# Designing a nanobody against a DjlA domain protein

The target is a co-chaperone DjlA N-terminal domain-containing protein from Cyanophyceae.

Target sequence: MSGIIDTLKSLIKQHQNQVRNRKFVEAVMGSLALLALADGEISFAELIARDYFLDHVQELQIIEPNEAAELFRSYAQIIEADPQTGQDKVAEAVSHFCGDEVLGSLLLRICQAIAQSDTQYSHQEQAVIAKLAEILGLEI

Starting nanobody, numbered sequentially rather than by an antibody scheme: QVQLVETGGGLVQPGGSLRLSCTASGFTSPPVYMTWYRQAPGKQRELVAVIFPSSGGTNYTDSVRGRFTISRDNTKNMVYLQMNSLKPEDTAVYYCNVDGFRSWGQGTQVTVSS

Folding the sequences together gives this model.
């Protein structure tokens, strides 16, 4: 059965060597935290995608065990405490990939696939995707 | 560092109830999410339920919606899973998790059998 895991496998497999990048992991974790907290509800697709990415990072030993999960936790805590500060921190991490047609496009496509896999693709999630595209210099 | 201890499993008949508990320790700050997963023999671990401590928001996988309730003790780092109307297909080892950490406890066995 096709699903968000199969979609993520396909996207990551196409760029396997490039996703072995600590700054990219930071940008992904921040973006996932923004999506998860955008409307105060969490979809299982978002959590399943996060779990897959965490397991992928750990399996490849890109960074220390649980460091990717701690990145997600840190971004989520900032977003909960002060949404504007959290958005700014995620924007900073994502902006490292502005003009990077490979990793910037990949980041956006991952986030779009996750957000659109949910039957409750909310206006708040759409706003997050639009903001990420703007930061990356990409059209959606 | 982060330690998770699951308790409350056991053998019950179909239609029965169990309440699982998880004690989470080793945190420097409050969790953002608390979750329950389960793993049946020979299958992948699957997400069952999630709670956001700050808002109290919850979500469930479709197969348990309306039968299971995730909750937490606001004064402690404890999370619970109330399991009602249990079915044989709920048989699994149940694990709690906090904030997506890939550090797992021993889990607690739930067996639903007549």
């Amino acid at each position: 059965m096709s699903g968000i895991i199969d979609t993520l496998k396909s996207l990551i497999k196409q760029h396997q060597n490039q996703v072995r990048n600590r700054k990219f992991v930071e940008a992904v974790m921040g973006s996932l935290a923004l999506l998860a907290l955008a409307d105060g509800e969490i979809s299982f697709a978002e959590l399943i995608a996060r779990d897959y990415f965490l397991d992928h990072v750990q399996e490849l030993q890109i960074i220390e065990p649980n460091e990717a999960a701690e990145l997600f936790r840190s971004y989520a805590q900032i977003i909960e405490a002060d949404p504007q500060t959290g958005q700014d921190k995620v924007a900073e991490a994502v902006s490292h990939f502005c003009g990077d047609e490979v990793l910037g496009s990949l980041l956006l496509r991952i986030c779009q696939a996750i957000a659109q896999s949910d039957t409750q693709y909310s206006h708040q999630e759409q706003a997050v995707i639009a903001k990420l595209a703007e930061i990356l210099g990409l059209e959606i | 560092q982060v330690q998770l201890v699951e308790t409350g499993g056991g053998l019950v008949q179909p239609g029965g109830s169990l309440r699982l508990s998880c004690t989470a320790s080793g945190f420097t700050s409050p969790p953002v999410y608390m979750t329950w997963y389960r793993q049946a023999p020979g299958k992948q671990r699957e997400l069952v339920a999630v709670i956001f401590p700050s808002s109290g928001g919850t979500n469930y996988t479709d197969s348990v919606r309306g039968r299971f309730t995730i909750s937490r003790d606001n004064t402690k780092n404890m999370v619970y899973l109330q399991m009602n109307s249990l079915k044989p297909e709920d048989t699994a080892v149940y694990y709690c998790n906090v904030d997506g950490f890939r550090s797992w406890g021993q889990g607690t066995q739930v067996t639903v059998s007549s």

All structures and binding effects here are predicted by computation, not measured in a laboratory.

## The CDR1 and CDR3 loops

Problem: With the starting nanobody as the reference, what does changing its Pro31 to Tyr in CDR1 do?

Solution: Predicted affinity is far lower. Pro31 only grazes target Arg73, yet the tyrosine design cannot be placed reliably on the target. Lost contacts explain little here; proline's rigid ring may help shape the loop.

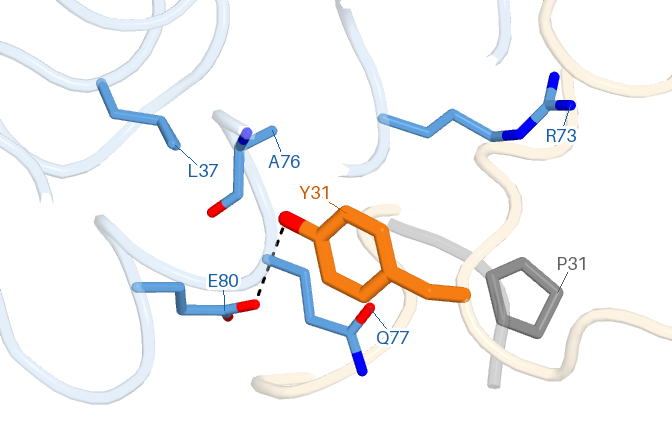
Binder Pro31 to Tyr, with the old side chain gray, the new one orange, and target residues including Arg73 and Gln77 blue. The close-ups each come from a single predicted structure, whose polar contacts are dashed; some don't hold up in repeat predictions, and the text doesn't count them.

Problem: What happens on switching binder Tyr33 to Arg, further along CDR1?

Solution: The design ranks far worse. Tyr33 rests against target Phe72, while arginine leaves the binding arrangement uncertain. A flexible, charged side chain is probably a poor replacement for a ring on this hydrophobic surface.

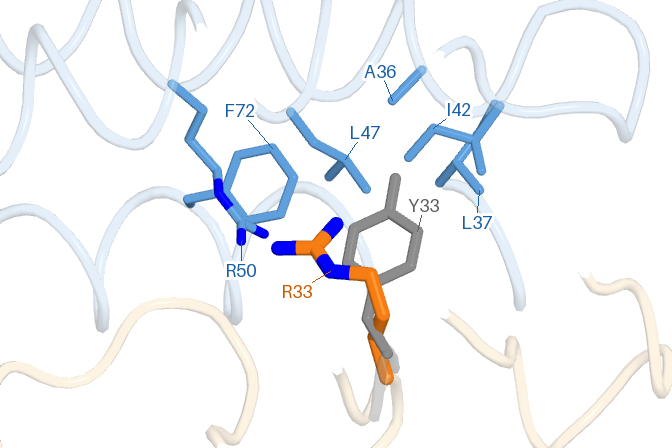
Binder Tyr33 to Arg, overlaid on the reference pose near target Ile42, Arg50 and Phe72.

Problem: How does the binder fare with Pro30 to Tyr in CDR1 plus Phe101 to Ser in CDR3?

Solution: The pair is expected to hurt badly, and no dependable complex emerges. In the reference, Pro30's backbone hydrogen-bonds to target Gln77, and Phe101 lies across target Asn66, Ala69, Glu70 and Arg73. Serine seems too small to cover that stretch of helix, although either substitution could be responsible.

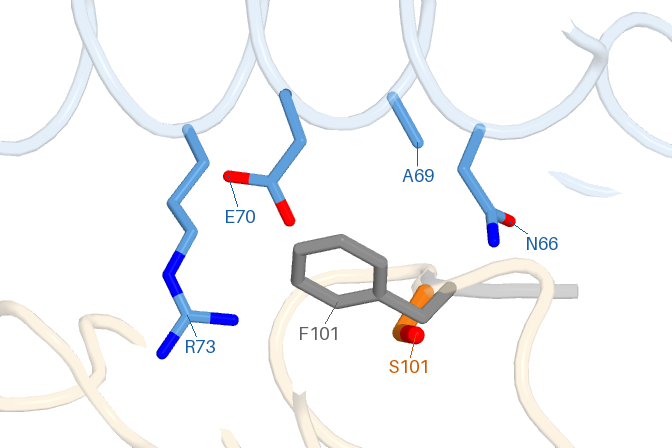
Binder Phe101 to Ser beside target Asn66, Ala69, Glu70 and Arg73.

Problem: What follows from changing binder Arg102 to Gln in CDR3?

Solution: The modelled interface deteriorates sharply. Despite sitting near the like charge of target Arg50, Arg102 forms salt bridges with target Asp51 and Asp55, leans on Leu54 and hydrogen-bonds through its backbone to Asn66. Neutral glutamine merely touches Asp55, suggesting that the positive charge matters.

Losses spread further: binder Tyr37 stops packing against target Asp51, while binder Val50 loses its packing, and Asn59 its hydrogen bond, with target Ile42.

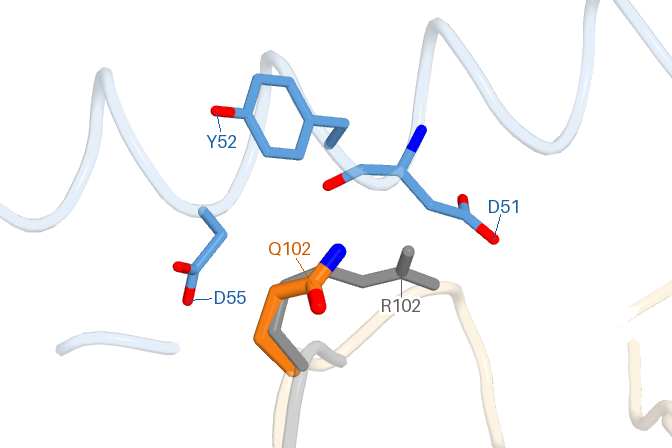
Binder Arg102 to Gln near target Asp51, Tyr52 and Asp55, with the old binder overlaid on the new pose.

Problem: And what about Arg102 to Pro at the same binder position?

Solution: This design also ranks far below the reference, with no trustworthy placement. Proline cannot make arginine's salt bridges to target Asp51 and Asp55, and its constrained backbone may also distort CDR3.

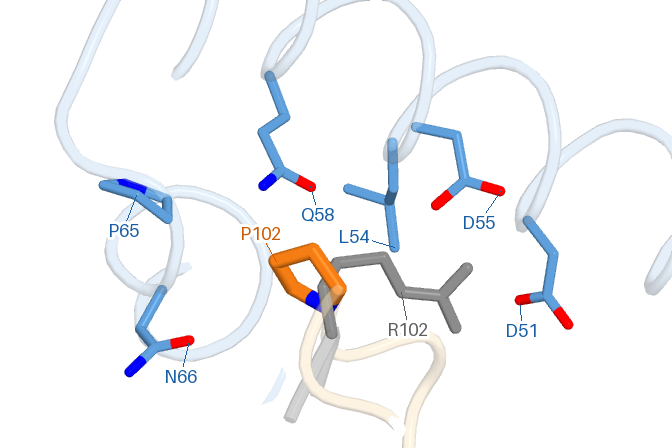
Binder Arg102 to Pro near target Asp51, Leu54, Asp55 and Asn66.

Problem: What is the effect of pairing binder Phe27 to Leu in CDR1 with Asp99 to Asn in CDR3?

Solution: Predicted affinity drops steeply. Phe27 only brushes target Arg73, and leucine makes no lasting contact. Asn99 still lies against Arg73 but lacks aspartate's salt bridge, and binder Ser29 loses a hydrogen bond to the same arginine. The missing charge is a plausible cause, though its effect cannot be separated from that of Leu27.

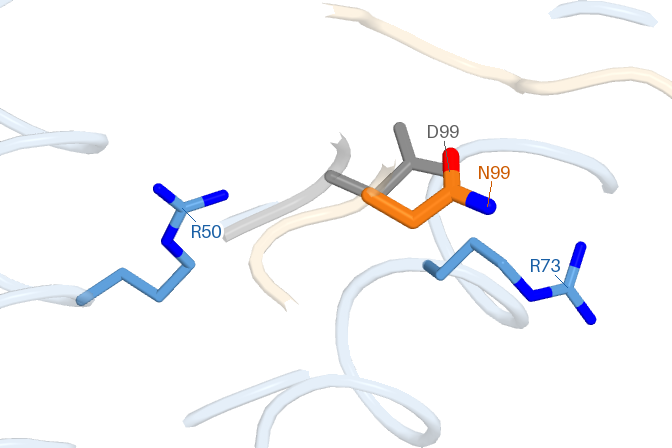
Binder Asp99 to Asn with target Arg50 and Arg73.

Problem: How does the binder's CDR1 respond to Ser29 to Glu together with Tyr33 to Asn?

Solution: The design ranks much worse, and its position on the target is unresolved. Ser29 originally hydrogen-bonds to target Arg73 and Gln77, while Tyr33 meets target Phe72. Glutamate may be too long for serine's bonding geometry, or asparagine too small and polar to replace the ring.

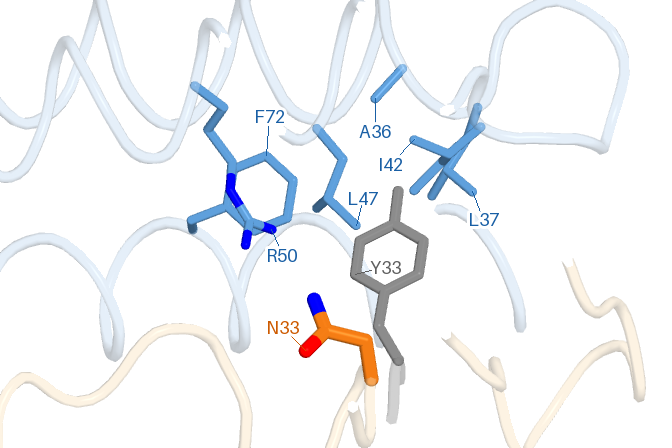
Binder Tyr33 to Asn near target Ile42, Leu47 and Phe72.

Problem: What does adding a side chain in CDR3, binder Gly100 to Arg, do?

Solution: It is expected to hurt considerably. Gly100 makes only glancing contact with target Arg50, Leu54 and Ala69, and the arginine design finds no convincing fit. Crowding, repulsion from Arg50 or the loss of glycine's backbone freedom could each contribute.

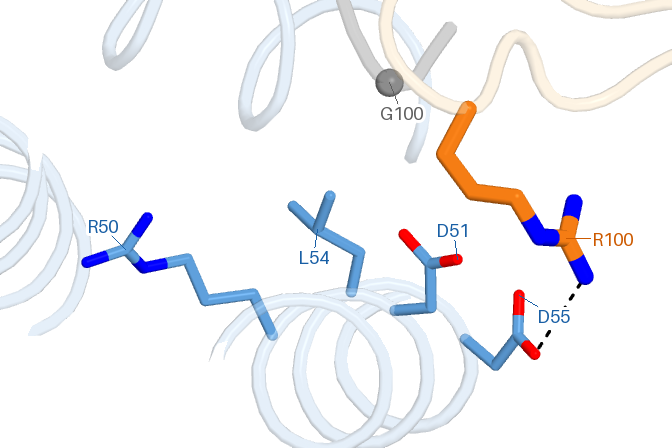
Binder Gly100 to Arg beside target Arg50, Asp51, Leu54 and Asp55.

## Around target Ile42

Problem: What if binder Gly100 to Arg comes with Val50 to Ile in CDR2?

Solution: Predicted affinity is again far below the reference's, with no reliable bound structure. Val50 nestles against target Ile42, Phe44 and Leu47. Because Arg100 alone already produces a large setback, this design says little about whether isoleucine fits that patch.

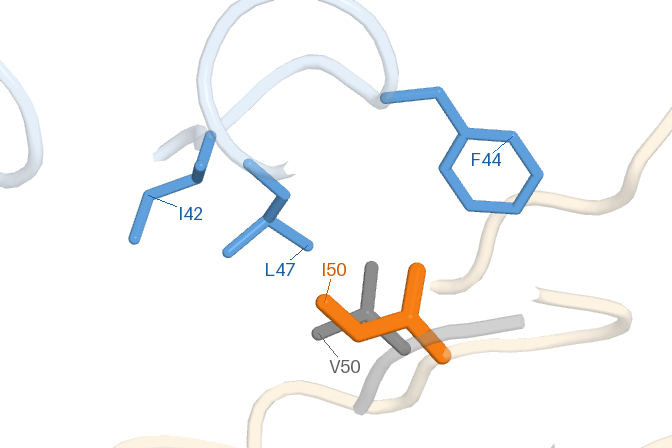
Binder Val50 to Ile with target Ile42, Phe44 and Leu47.

Problem: How does binder Asn59 to Val in CDR2 turn out?

Solution: It ranks far worse. Asn59 hydrogen-bonds to the backbone of target Ile42 and sits against Phe44; with valine, the complex becomes uncertain. Even beside hydrophobic side chains, an exposed backbone can favor a polar partner, which valine's side chain cannot supply.

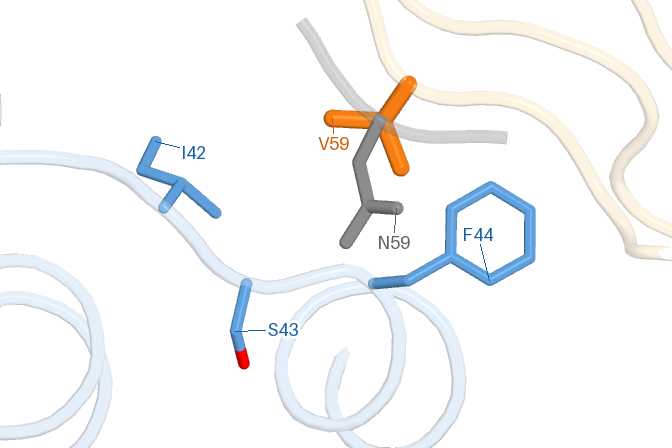
Binder Asn59 to Val beside target Ile42, Ser43 and Phe44.

Problem: What comes of changing binder Phe52 to Leu, also in CDR2?

Solution: The modelled interface improves, and this design becomes the reference. Phenylalanine contacts target Leu37 and Ile42, whereas leucine here keeps only Ile42. The contacts alone do not explain the gain; perhaps a smaller hydrophobic side chain settles more easily against the target loop.

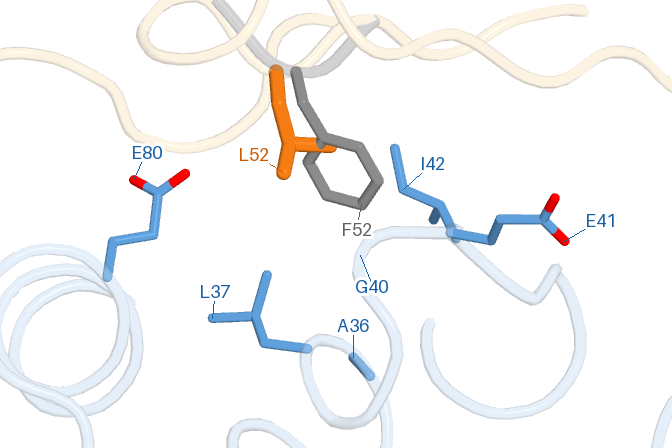
Binder Phe52 to Leu near target Leu37, Gly40 and Ile42.

## CDR1 along the target helix

Problem: With Leu52 carried forward, what do binder Ser29 to Leu and Tyr33 to Lys do together?

Solution: They are expected to hurt severely, leaving no credible binding geometry. In this reference, Ser29 only skims target Arg73 and Gln77, while Tyr33 presses against target Leu47 and Phe72. Lysine probably suits those nonpolar neighbors poorly, but Leu29 may share the blame.

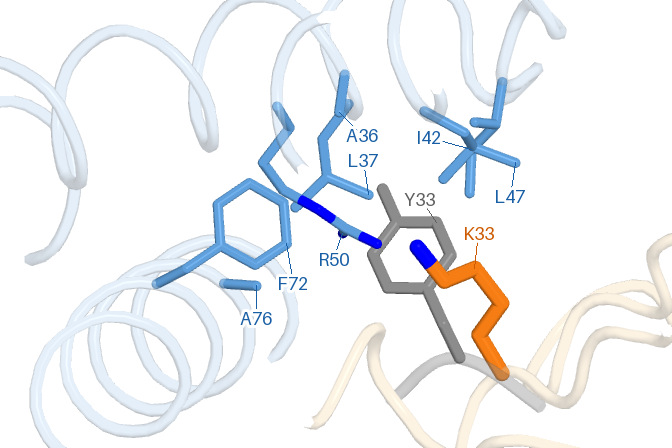
Binder Tyr33 to Lys near target Leu47, Arg50 and Phe72.

Problem: What about binder Ser29 to Thr on its own?

Solution: Predicted affinity is about unchanged, so the reference keeps serine. Threonine retains a hydroxyl and hydrogen-bonds to target Arg73 and Gln77, where serine's contact is faint. Extra hydrogen bonds need not bring a net gain, possibly because they replace bonds to water.

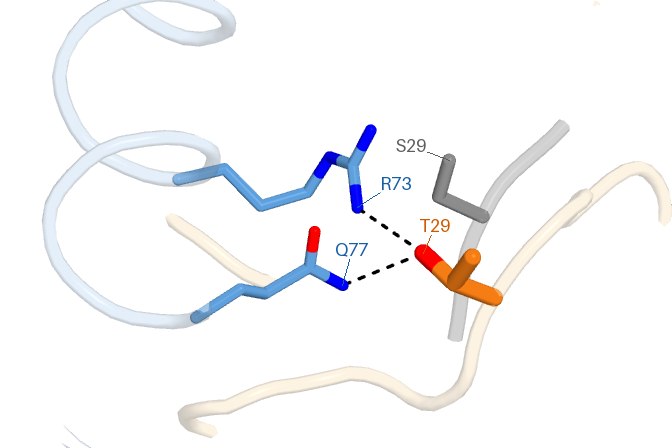
Binder Ser29 to Thr with target Arg73 and Gln77.

## CDR2 and the target loop

Problem: What results from combining binder Pro53 to Val and Gly57 to Ala in CDR2?

Solution: Predicted affinity is higher, and both substitutions join Leu52 in the new reference. Neither proline nor valine at position 53 holds a steady target contact. Gly57 lightly touches target Ile42, and alanine grazes Gly40 as well. Over in CDR1, binder Ser29 regains a backbone hydrogen bond to target Arg73. A subtle change in loop shape may seat the binder better, but neither substitution can be credited alone.

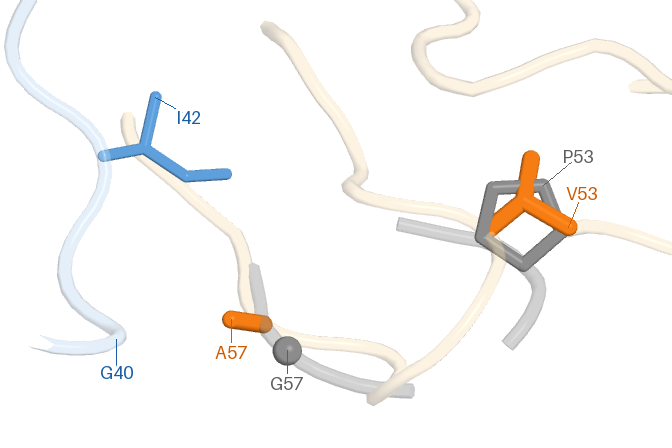
Binder Pro53 to Val and Gly57 to Ala with target Gly40 and Ile42.

Problem: How do two aromatic substitutions in the binder's CDR2, Ser54 to Tyr and Asn59 to Tyr, play out?

Solution: The modelled interface deteriorates greatly. Tyr54 lies against target Glu80 without serine's hydrogen bond. Tyr59 contacts target Glu41 and Ile42, giving up asparagine's bond to the Ile42 backbone and its packing with Phe44.

Elsewhere, binder Val50 loses target Leu47, and binder Leu52 loses target Leu37. Target Arg50 gains a hydrogen bond from binder Tyr33 but also comes near the like charge of binder Arg102. The bulky rings may be shifting the whole fit.

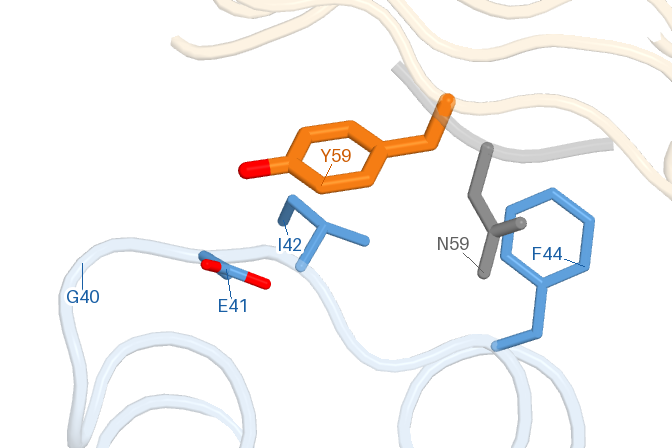
Binder Asn59 to Tyr near target Glu41, Ile42 and Phe44.

## Contacts from target Asn66 to Arg73

Problem: What happens with binder Tyr33 to Arg in CDR1 alongside Ser103 to Ala in CDR3?

Solution: The design ranks far worse, and how it would bind is unclear. Tyr33 now packs with target Ile42, Leu47 and Phe72, and Ser103 hydrogen-bonds to target Asn66. Arg33 alone is heavily disfavored in the starting nanobody, so it may suffice here; the cost of removing Ser103's hydroxyl stays unknown.

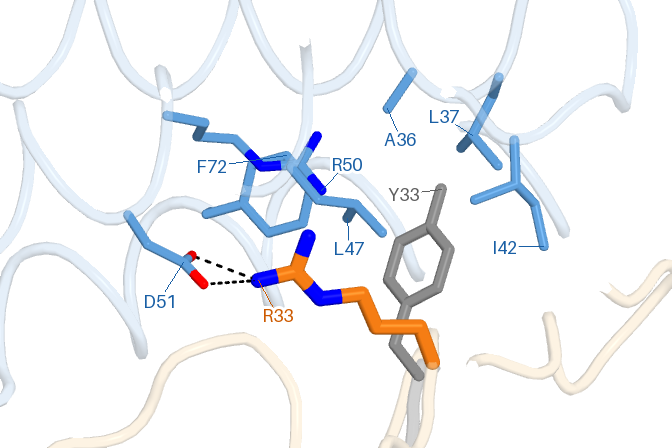
Binder Tyr33 to Arg near target Ile42, Leu47, Arg50 and Phe72.

Problem: What is the result of Asp99 to Arg plus Phe101 to Arg in the binder's CDR3?

Solution: Predicted affinity is much lower, with no well-defined complex. Asp99's salt bridge to target Arg73 depends on a negative charge, and Phe101's ring covers the helix from target Asn66 to Arg73. Two arginines could both repel Arg73 and spoil that packing, though their separate effects are untested.

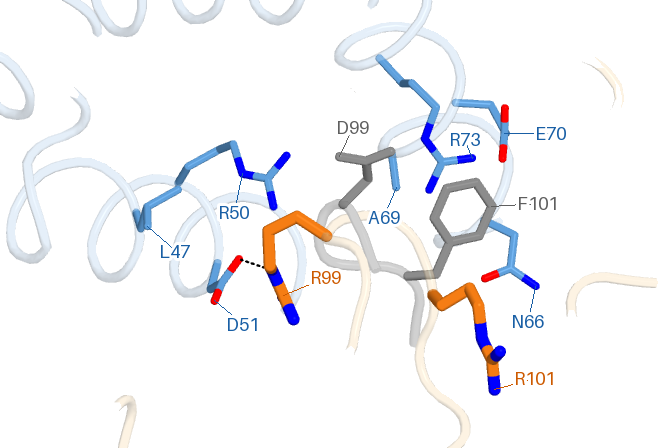
Binder Asp99 to Arg and Phe101 to Arg near target Arg50, Glu70 and Arg73.

## The whole interface

The best design carries Phe52 to Leu, Pro53 to Val and Gly57 to Ala, all in CDR2. It ranks far better than the starting nanobody, and its interface is predicted with confidence.

Final sequence: QVQLVETGGGLVQPGGSLRLSCTASGFTSPPVYMTWYRQAPGKQRELVAVILVSSGATNYTDSVRGRFTISRDNTKNMVYLQMNSLKPEDTAVYYCNVDGFRSWGQGTQVTVSS

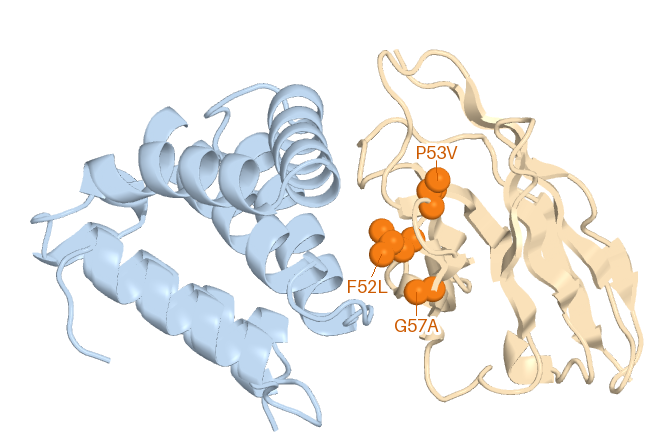
The final complex, with the target pale blue, the binder pale orange and the substituted side chains as orange spheres.

## What this target wants from a binder

The predictions favor matched charges in CDR3: binder Arg102 facing target Asp51 and Asp55, and probably binder Asp99 facing target Arg73. They also favor rings against the target helices, with binder Tyr33 on target Phe72 and binder Phe101 over target Ala69. The evidence for positions 99 and 101 comes only from paired substitutions.

Around target Leu37, Ile42, Phe44 and Leu47, the favored design uses modest hydrophobic side chains: the binder's framework Leu47, plus Val50 and Leu52. Hydrogen bonds complete the interface, linking binder Asn59 to the target Ile42 backbone, Ser54 to target Glu80, Tyr37 to target Asp51 and Ser103 to target Asn66. Serine and threonine serve about equally at binder position 29, beside target Arg73 and Gln77.

The predictions argue against removing the charge of binder Arg102, putting a positive charge at position 33, giving up Asn59's hydrogen bond, or placing bulky residues at Pro31 and Gly100. They favor keeping these features while making small, nonpolar adjustments in CDR2.